Researcher: The target is a nuclear transport factor 2 family protein from unclassified Minwuia: MEFSCAQDRAMTWIEAWNSHDLEAILALYAEDASMASPYIQDLGIDPTGVLTGKTALRGYWARALQRKPNLHFRRQGTFAGADSLVVTYFNEADRLVAEFLRYGTDGLIVQGAAQHSR

The starting minibinder is: NEIIYVADSKKEAEKAMKELAKLLEKAGKNKEFVKGENFAVLKVKDDVLWVALEGNEIVFTFTDGEEAEEFRKLVEKLAKEVGLKKKKKSR

A model of the two together, with the target as the first chain:
Amino acid sequence: MEFSCAQDRAMTWIEAWNSHDLEAILALYAEDASMASPYIQDLGIDPTGVLTGKTALRGYWARALQRKPNLHFRRQGTFAGADSLVVTYFNEADRLVAEFLRYGTDGLIVQGAAQHSR
Amino acid sequence: NEIIYVADSKKEAEKAMKELAKLLEKAGKNKEFVKGENFAVLKVKDDVLWVALEGNEIVFTFTDGEEAEEFRKLVEKLAKEVGLKKKKKSR
């Protein structure tokens, strides 16, 4: 995708999370989207660290927002791929995170993955 | 909304989680229900009730929508039914 498109999509994603609006976040994702995270694995929720489908994601992200009322992402950079991007940001604990987002042809996220710097 | 119960041991929490997943699926009958190894989610319209095993704790989270009061009642009923007695202060 064009770099300007990746920047716009990355900022949209950051703004959705910073709004703490669960519906705004979920609206960015396809119905069958998957999300991988070290947190999902570390909590023991799923041994592969992956949740699939909007209903599972809705539940998990409701938990995430409830647990982190101070959640706030500060974007650092953006990398454009073919059908994907990586946005780097500092979370509310000042941890640098790289978020991989792959898009379907309809412009919705079909695969997300978080990678922690530490 | 969040309600956390602490089981006496990890083994007791695991047993409770398996029973909760079954009871929640039954209670949600015609509503969308999803489960994995250590979590379950009941969805009613745009509202969800999430339950997950986290160590020796059972963590319930639910959205603050039209279903919130009914989900709170359901959580308290199911927790009692599976023998979860020690509730942490919810946030």
């Amino acid at each position: 995708m064009e770099f300007s498109c990746a920047q716009d999509r990355a900022m949209t994603w950051i703004e959705a999370w910073n709004s703490h609006d669960l519906e705004a976040i979920l609206a960015l994702y396809a119905e069958d989207a998957s999300m991988a995270s070290p947190y999902i694995q570390d909590l023991g929720i799923d041994p592969t660290g992956v949740l699939t489908g909007k209903t599972a994601l809705r539940g998990y992200w409701a938990r995430a927002l409830q647990r982190k009322p101070n959640l706030h992402f500060r974007r650092q950079g953006t990398f454009a791929g073919a059908d994907s991007l990586v946005v780097t940001y500092f979370n509310e604990a000042d941890r640098l995170v790289a978020e991989f987002l792959r898009y379907g042809t309809d412009g919705l996220i079909v695969q997300g993955a978080a990678q922690h710097s530490r | 909304n969040e309600i956390i119960y602490v089981a006496d041991s990890k083994k007791e929490a695991e047993k409770a989680m398996k029973e909760l997943a079954k009871l929640l699926e039954k209670a949600g009958k015609n509503k969308e229900f999803v489960k994995g190894e250590n979590f379950a989610v009941l969805k009613v319209k745009d509202d969800v009730l999430w339950v997950a095993l986290e160590g020796n704790e059972i963590v319930f989270t639910f959205t603050d929508g039209e279903e919130a009061e009914e989900f709170r009642k359901l959580v308290e009923k199911l927790a009692k039914e599976v023998g979860l007695k020690k509730k942490k202060k919810s946030r």

Modeller: Every structure and outcome here reflects a computed view of the interface, not a laboratory measurement.

Researcher: How does the L53Y/E54L mutant compare in affinity with our first reference, the starting binder?

Modeller: It is predicted to fall far short. Binder Glu54 forms salt bridges with target Arg63 and Arg67, which leucine cannot make, while binder Leu53 only grazes target Leu43. The mutant has no reliable placement. Losing the charge is a plausible cause, though the bulkier tyrosine may contribute.

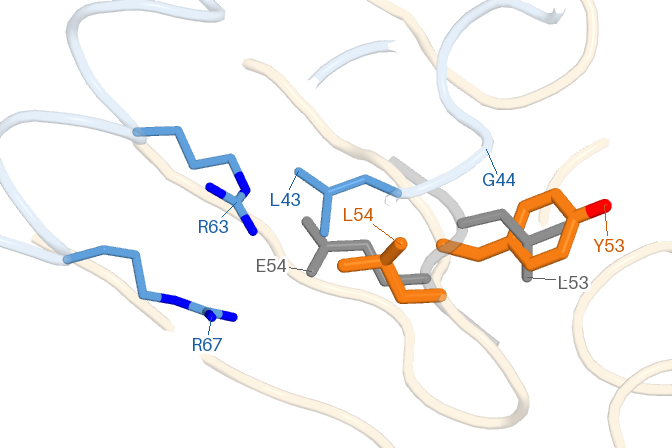
E54L and L53Y overlaid on the reference pose, with old side chains gray, new ones orange, and target Leu43, Gly44, Arg63 and Arg67 blue. Only one of the repeated predictions is pictured each time, with dashes for its possible hydrogen bonds; some don't hold up in repeat predictions, and the text doesn't count them.

Researcher: Does N1G/F39Y/D46E impair binding?

Modeller: No, predicted binding improves, and this becomes the reference. In a binder loop, Glu46 keeps the backbone hydrogen bond to target Arg58 and adds a salt bridge to it, probably through its longer reach. Binder Tyr39 covers target Ile45, Leu51 and Ala56 as phenylalanine did, while Gly1 loses a backbone hydrogen bond to target Gln66. No mutation can be credited alone.

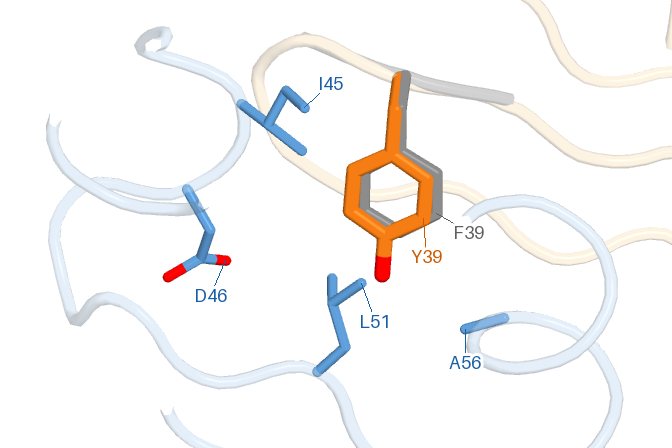
F39Y beside target Ile45, Asp46, Leu51 and Ala56.

Researcher: True or false: E46H/V59E binds less tightly than the reference.

Modeller: True, it is modelled as binding less tightly. Binder His46 trades the bridge to target Arg58 for a hydrogen bond to target Glu23. On binder strand 5, Glu59 bridges to target Arg63 and Arg67, where valine hardly made contact, but nearby Thr61 loses target Ala62. Extra salt bridges evidently do not guarantee a gain.

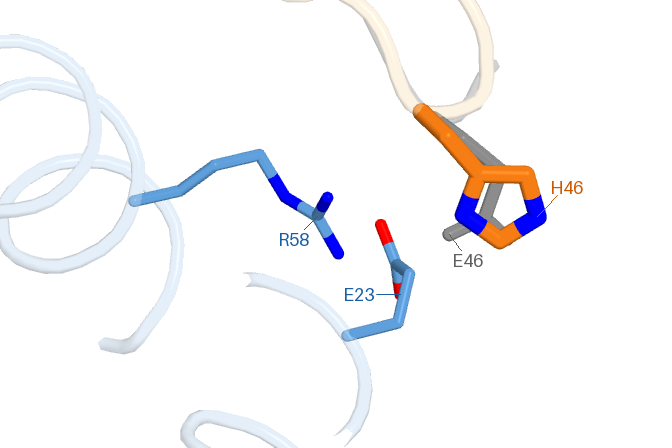
E46H beside target Glu23 and Arg58.

Researcher: Summarise the binding consequence of T61V/D64K/K86P.

Modeller: Greatly reduced predicted binding. Binder Val61, lacking threonine's hydroxyl, keeps target Ala62 and Arg63 but loses Gln66. Despite new contacts around target Ile45 and Pro47, binder Glu2 loses its bridge to target Arg67, and the hold on target Arg58 loosens. Binder loop positions 64 and 86 make no lasting contact before or after, though proline could distort the backbone.

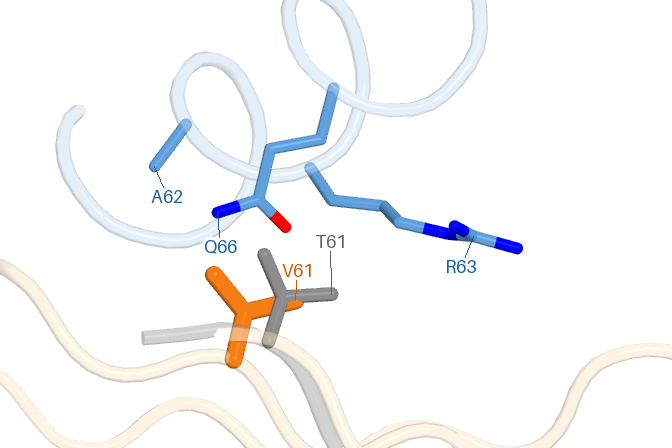
T61V beside target Ala62, Arg63 and Gln66.

Researcher: What happens to binding with I4M/E46Y?

Modeller: It is expected to go down. Binder Tyr46 rests against target Glu23 and keeps the backbone bond to target Arg58, but gives up the salt bridge. Binder Thr61 again loses target Ala62, so a ring at 46 may shift the fit. Binder position 4 only brushes target Arg67 with either side chain.

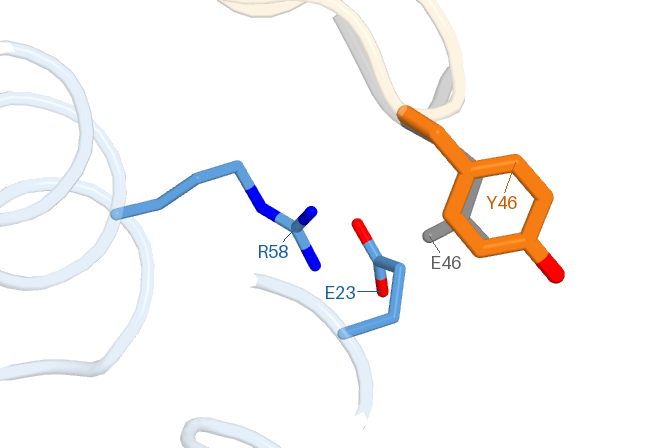
E46Y beside target Glu23 and Arg58.

Researcher: How does N38K/E46D compare with the reference?

Modeller: Its predicted affinity falls far short. Binder Asn38, in a loop, hydrogen bonds to the backbone of target Gly44; lysine lies against Gly44 and Ile45 without that bond. The shorter binder Asp46 loses the bridge to target Arg58 while staying near the negative target Glu23. Either mutation could be costly.

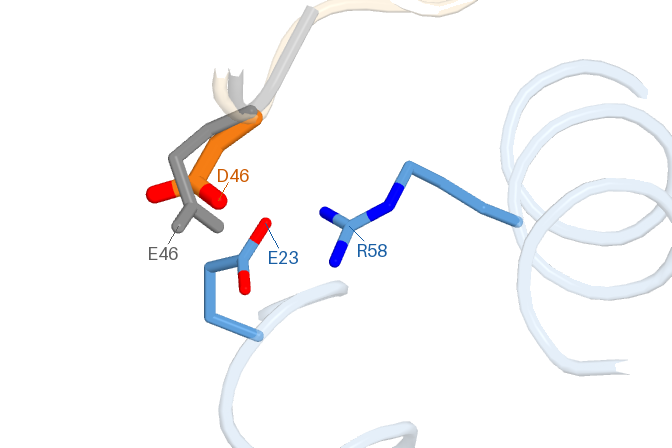
E46D beside target Glu23 and Arg58.

Researcher: Does E2L/V48W impair binding?

Modeller: Yes, severely in the prediction, which finds no dependable arrangement for the pair. Leucine cannot keep binder Glu2's bridge to target Arg67. Binder Val48, on strand 4, sits against Arg58 in a target helix, where tryptophan may simply be too large. The two effects cannot be separated.

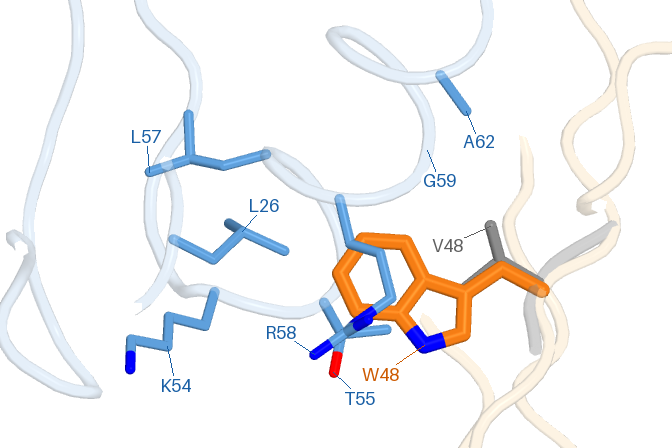
V48W overlaid on the reference pose, near target Thr55, Arg58, Gly59 and Ala62.

Researcher: True or false: I4V/E54F binds less tightly than the reference.

Modeller: True, far less tightly as modelled, and its position on the target is uncertain. Binder Ile4 has little contact to lose, so suspicion falls on binder position 54. Like leucine earlier, phenylalanine offers no negative charge to target Arg63 and Arg67.

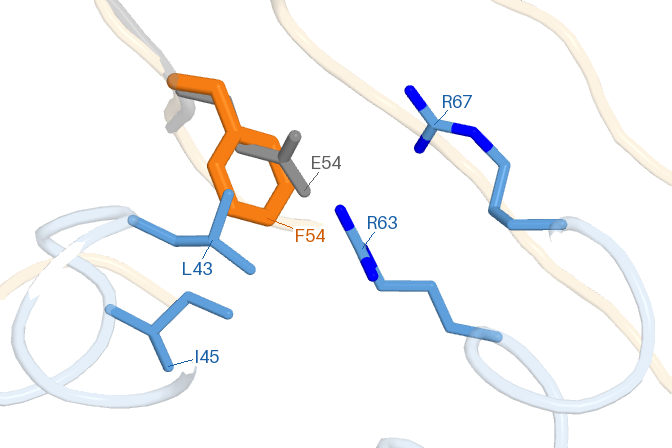
E54F overlaid on the reference pose, near target Leu43, Ile45, Arg63 and Arg67.

Researcher: Summarise the binding consequence of E46N/W50L.

Modeller: Sharply reduced predicted binding, with no trustworthy complex to inspect. Binder Trp50, on strand 4, spans target Ile45 and the helix surface at Gly59 and Tyr60. Glycine leaves room for a broad ring, which leucine probably cannot fill. Binder Asn46 also removes the charge that paired with target Arg58.

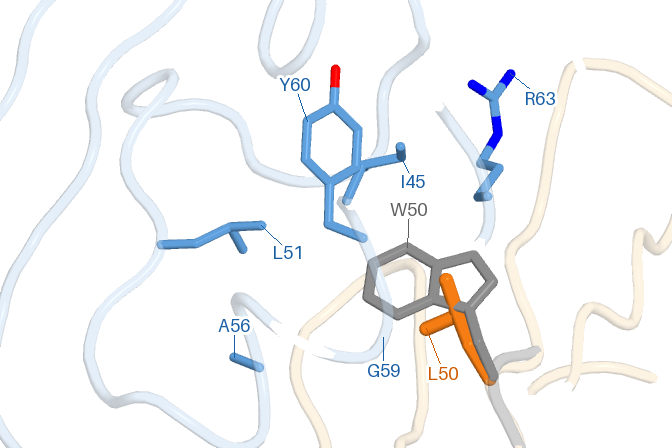
W50L overlaid on the reference pose, near target Ile45, Gly59, Tyr60 and Arg63.

Researcher: What happens to binding with E25K/E46N?

Modeller: It is predicted to go up, and both mutations join the reference. Binder Asn46 lies against target Glu23 and Arg58 and keeps the backbone bond to Arg58. Relief from repulsion by Glu23 may outweigh the lost bridge when the replacement is compact, unlike histidine or tyrosine. Binder helix position 25 makes no stable contact either way, though its charge reversal could matter. This also points to W50L as the previous mutant's main problem.

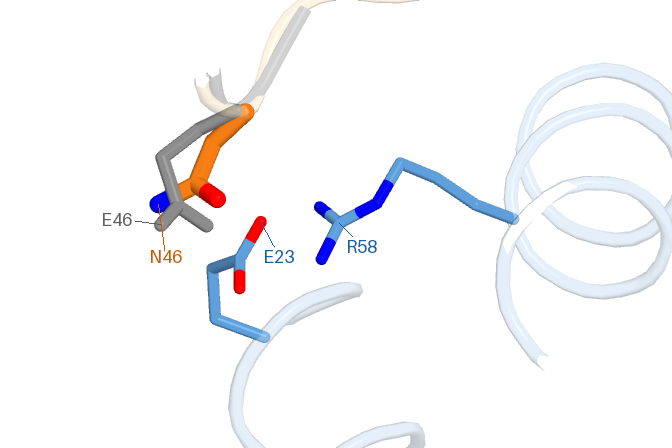
E46N beside target Glu23 and Arg58.

Researcher: How does T61V/R91N compare with this reference?

Modeller: It falls short in computed affinity. Binder Val61 still touches target Ala62, Arg63 and Gln66, but neighbouring binder Phe62 loses its backbone hydrogen bond to Gln66. Binder Asn91 also drops arginine's faint contact with that glutamine. Either mutation might disturb this edge of the interface.

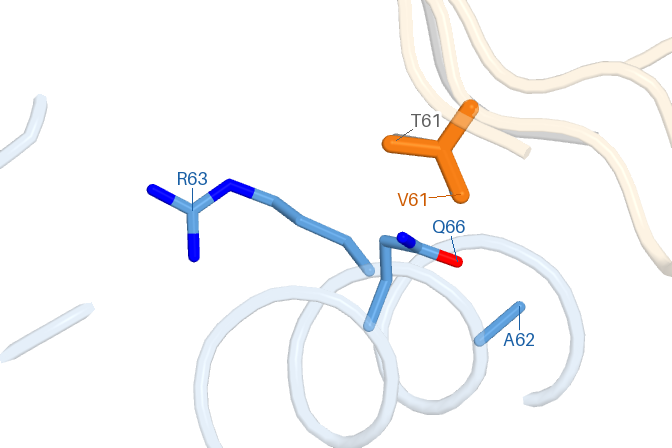
T61V with target Ala62, Arg63 and Gln66.

Researcher: Does N46K/W50F impair binding?

Modeller: Yes, predicted binding is heavily impaired. Binder Phe50 meets target Gly59, Tyr60 and Arg63 but no longer reaches Ile45, suggesting that a smaller aromatic ring is insufficient. Binder Lys46 retains only the backbone bond to target Arg58, and binder Thr61 loses target Ala62 and Gln66.

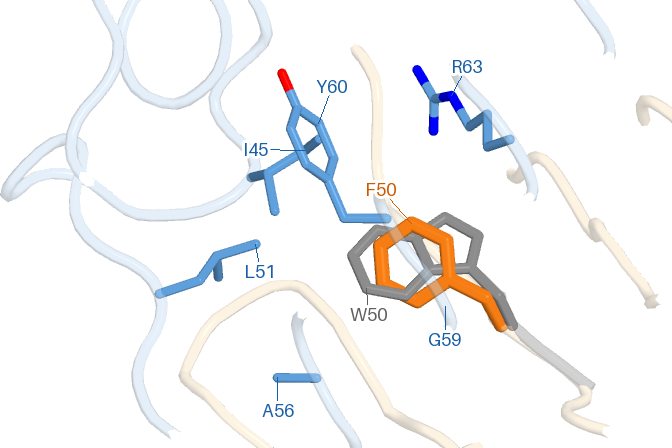
W50F among target Ile45, Gly59, Tyr60 and Arg63.

Researcher: True or false: N38K/N46D binds less tightly than the reference.

Modeller: True, and by a wide predicted margin. Binder Asp46 scarcely reaches target Arg58, losing asparagine's packing and backbone bond, perhaps because target Glu23 repels it. This time binder Lys38 keeps the hydrogen bond to target Gly44 and adds a backbone one with Ile45, so its contacts do not explain the drop.

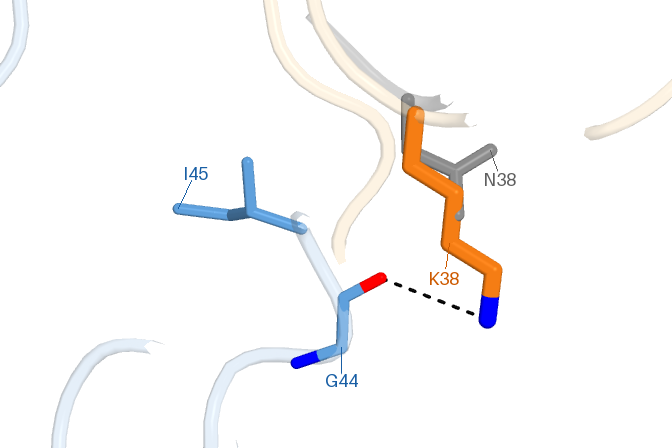
N38K beside target Gly44 and Ile45.

Researcher: Summarise the binding consequence of V41T/E54Q.

Modeller: Much reduced modelled binding, without a credible docked position. Glutamine preserves binder Glu54's size but not its charge, strengthening the case that target Arg63 and Arg67 need an acid there. However, V41T also adds polarity where binder strand 3 meets target Thr55, so the charge is not tested alone.

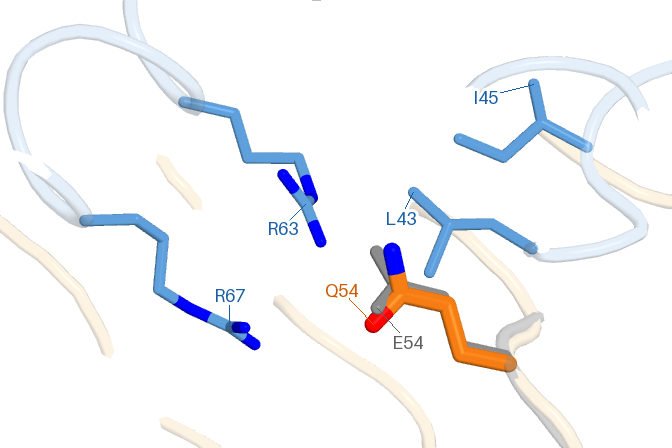
E54Q overlaid on the reference pose, near target Leu43, Ile45, Arg63 and Arg67.

Researcher: What happens to binding with I58V/T61V/D64K?

Modeller: It is expected to go down. Binder Val61 keeps target Ala62 and Arg63 but loses Gln66, while binder positions 58 and 64 still make no persistent contact. Every mutant containing T61V has fared worse, which suggests that polar threonine better suits the target's glutamine and arginine here.

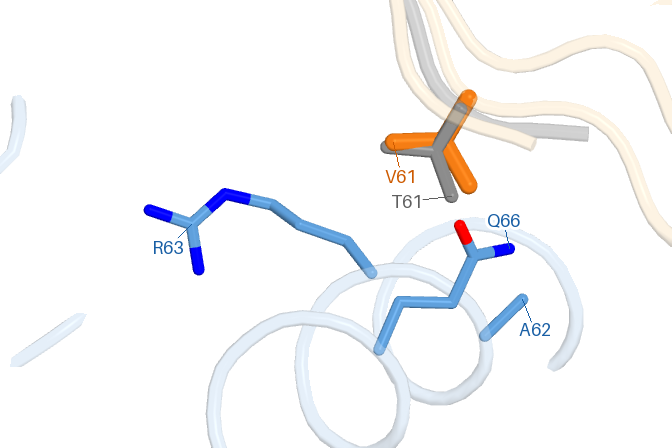
T61V near target Ala62, Arg63 and Gln66.

Researcher: How does V41A/A52S compare with the reference?

Modeller: It outperforms the reference in predicted affinity, and both mutations are kept. Binder Ala41 largely withdraws from target Thr55, while Ser52 on strand 4 settles against target Ile45, which alanine only skimmed. Binder Val34 gains target Ala56 and binder Val48 gains target Gly59, although binder Asn46 loses its packing against target Arg58. The smaller residue at 41 may let the sheet sit closer, but either mutation could be responsible.

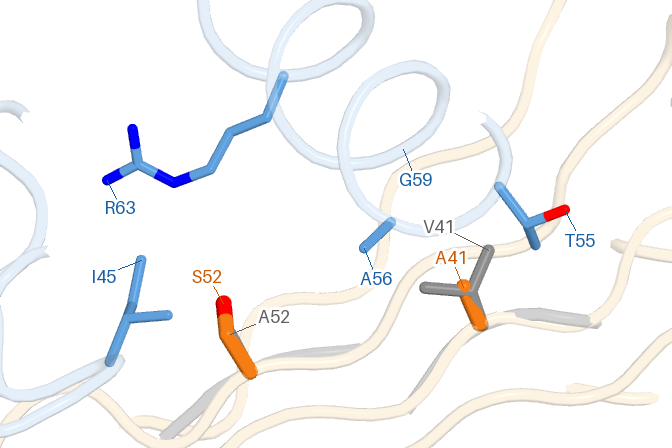
V41A and A52S with target Ile45, Thr55, Ala56, Gly59 and Arg63.

Researcher: Which design is best overall?

Modeller: That last mutant, which carries N1G/E25K/F39Y/V41A/D46N/A52S relative to the start. It is predicted to bind far better than the starting binder, with a confidently modelled interface.

Its sequence is: GEIIYVADSKKEAEKAMKELAKLLKKAGKNKEFVKGENYAALKVKNDVLWVSLEGNEIVFTFTDGEEAEEFRKLVEKLAKEVGLKKKKKSR

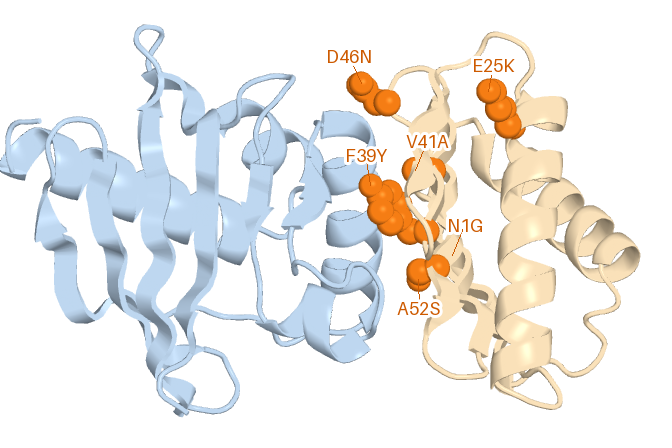
The final complex, with the target pale blue, the binder pale orange and side chains that differ from the start as orange spheres.

Researcher: What does this target want from a binder?

Modeller: The predictions favor a sheet lying against the target helix from Thr55 to Arg67 and the loop around Ile45. They point most strongly to a broad aromatic, binder Trp50, spanning target Ile45, Gly59 and Tyr60, and an acid, binder Glu54, facing the target's arginines. In the final design, binder Glu54 pairs with target Arg63 and binder Glu2 with target Arg67.

Around these, they favor compact binder residues: neutral Asn46 by target Glu23 and Arg58, Thr61 by target Gln66, Asn38 at the target Gly44 backbone, Val48 against the helix, and Ala41 together with Ser52. Binder Tyr39 covers the target's hydrophobic Ile45, Leu51 and Ala56.

On the binder, they disfavor removing the charge at 54, shrinking 50, rings or lysine at 46, valine at 61, Lys38 with Asp46, and Leu2 with Trp48. Since every mutant combines mutations, each single-position preference remains an inference.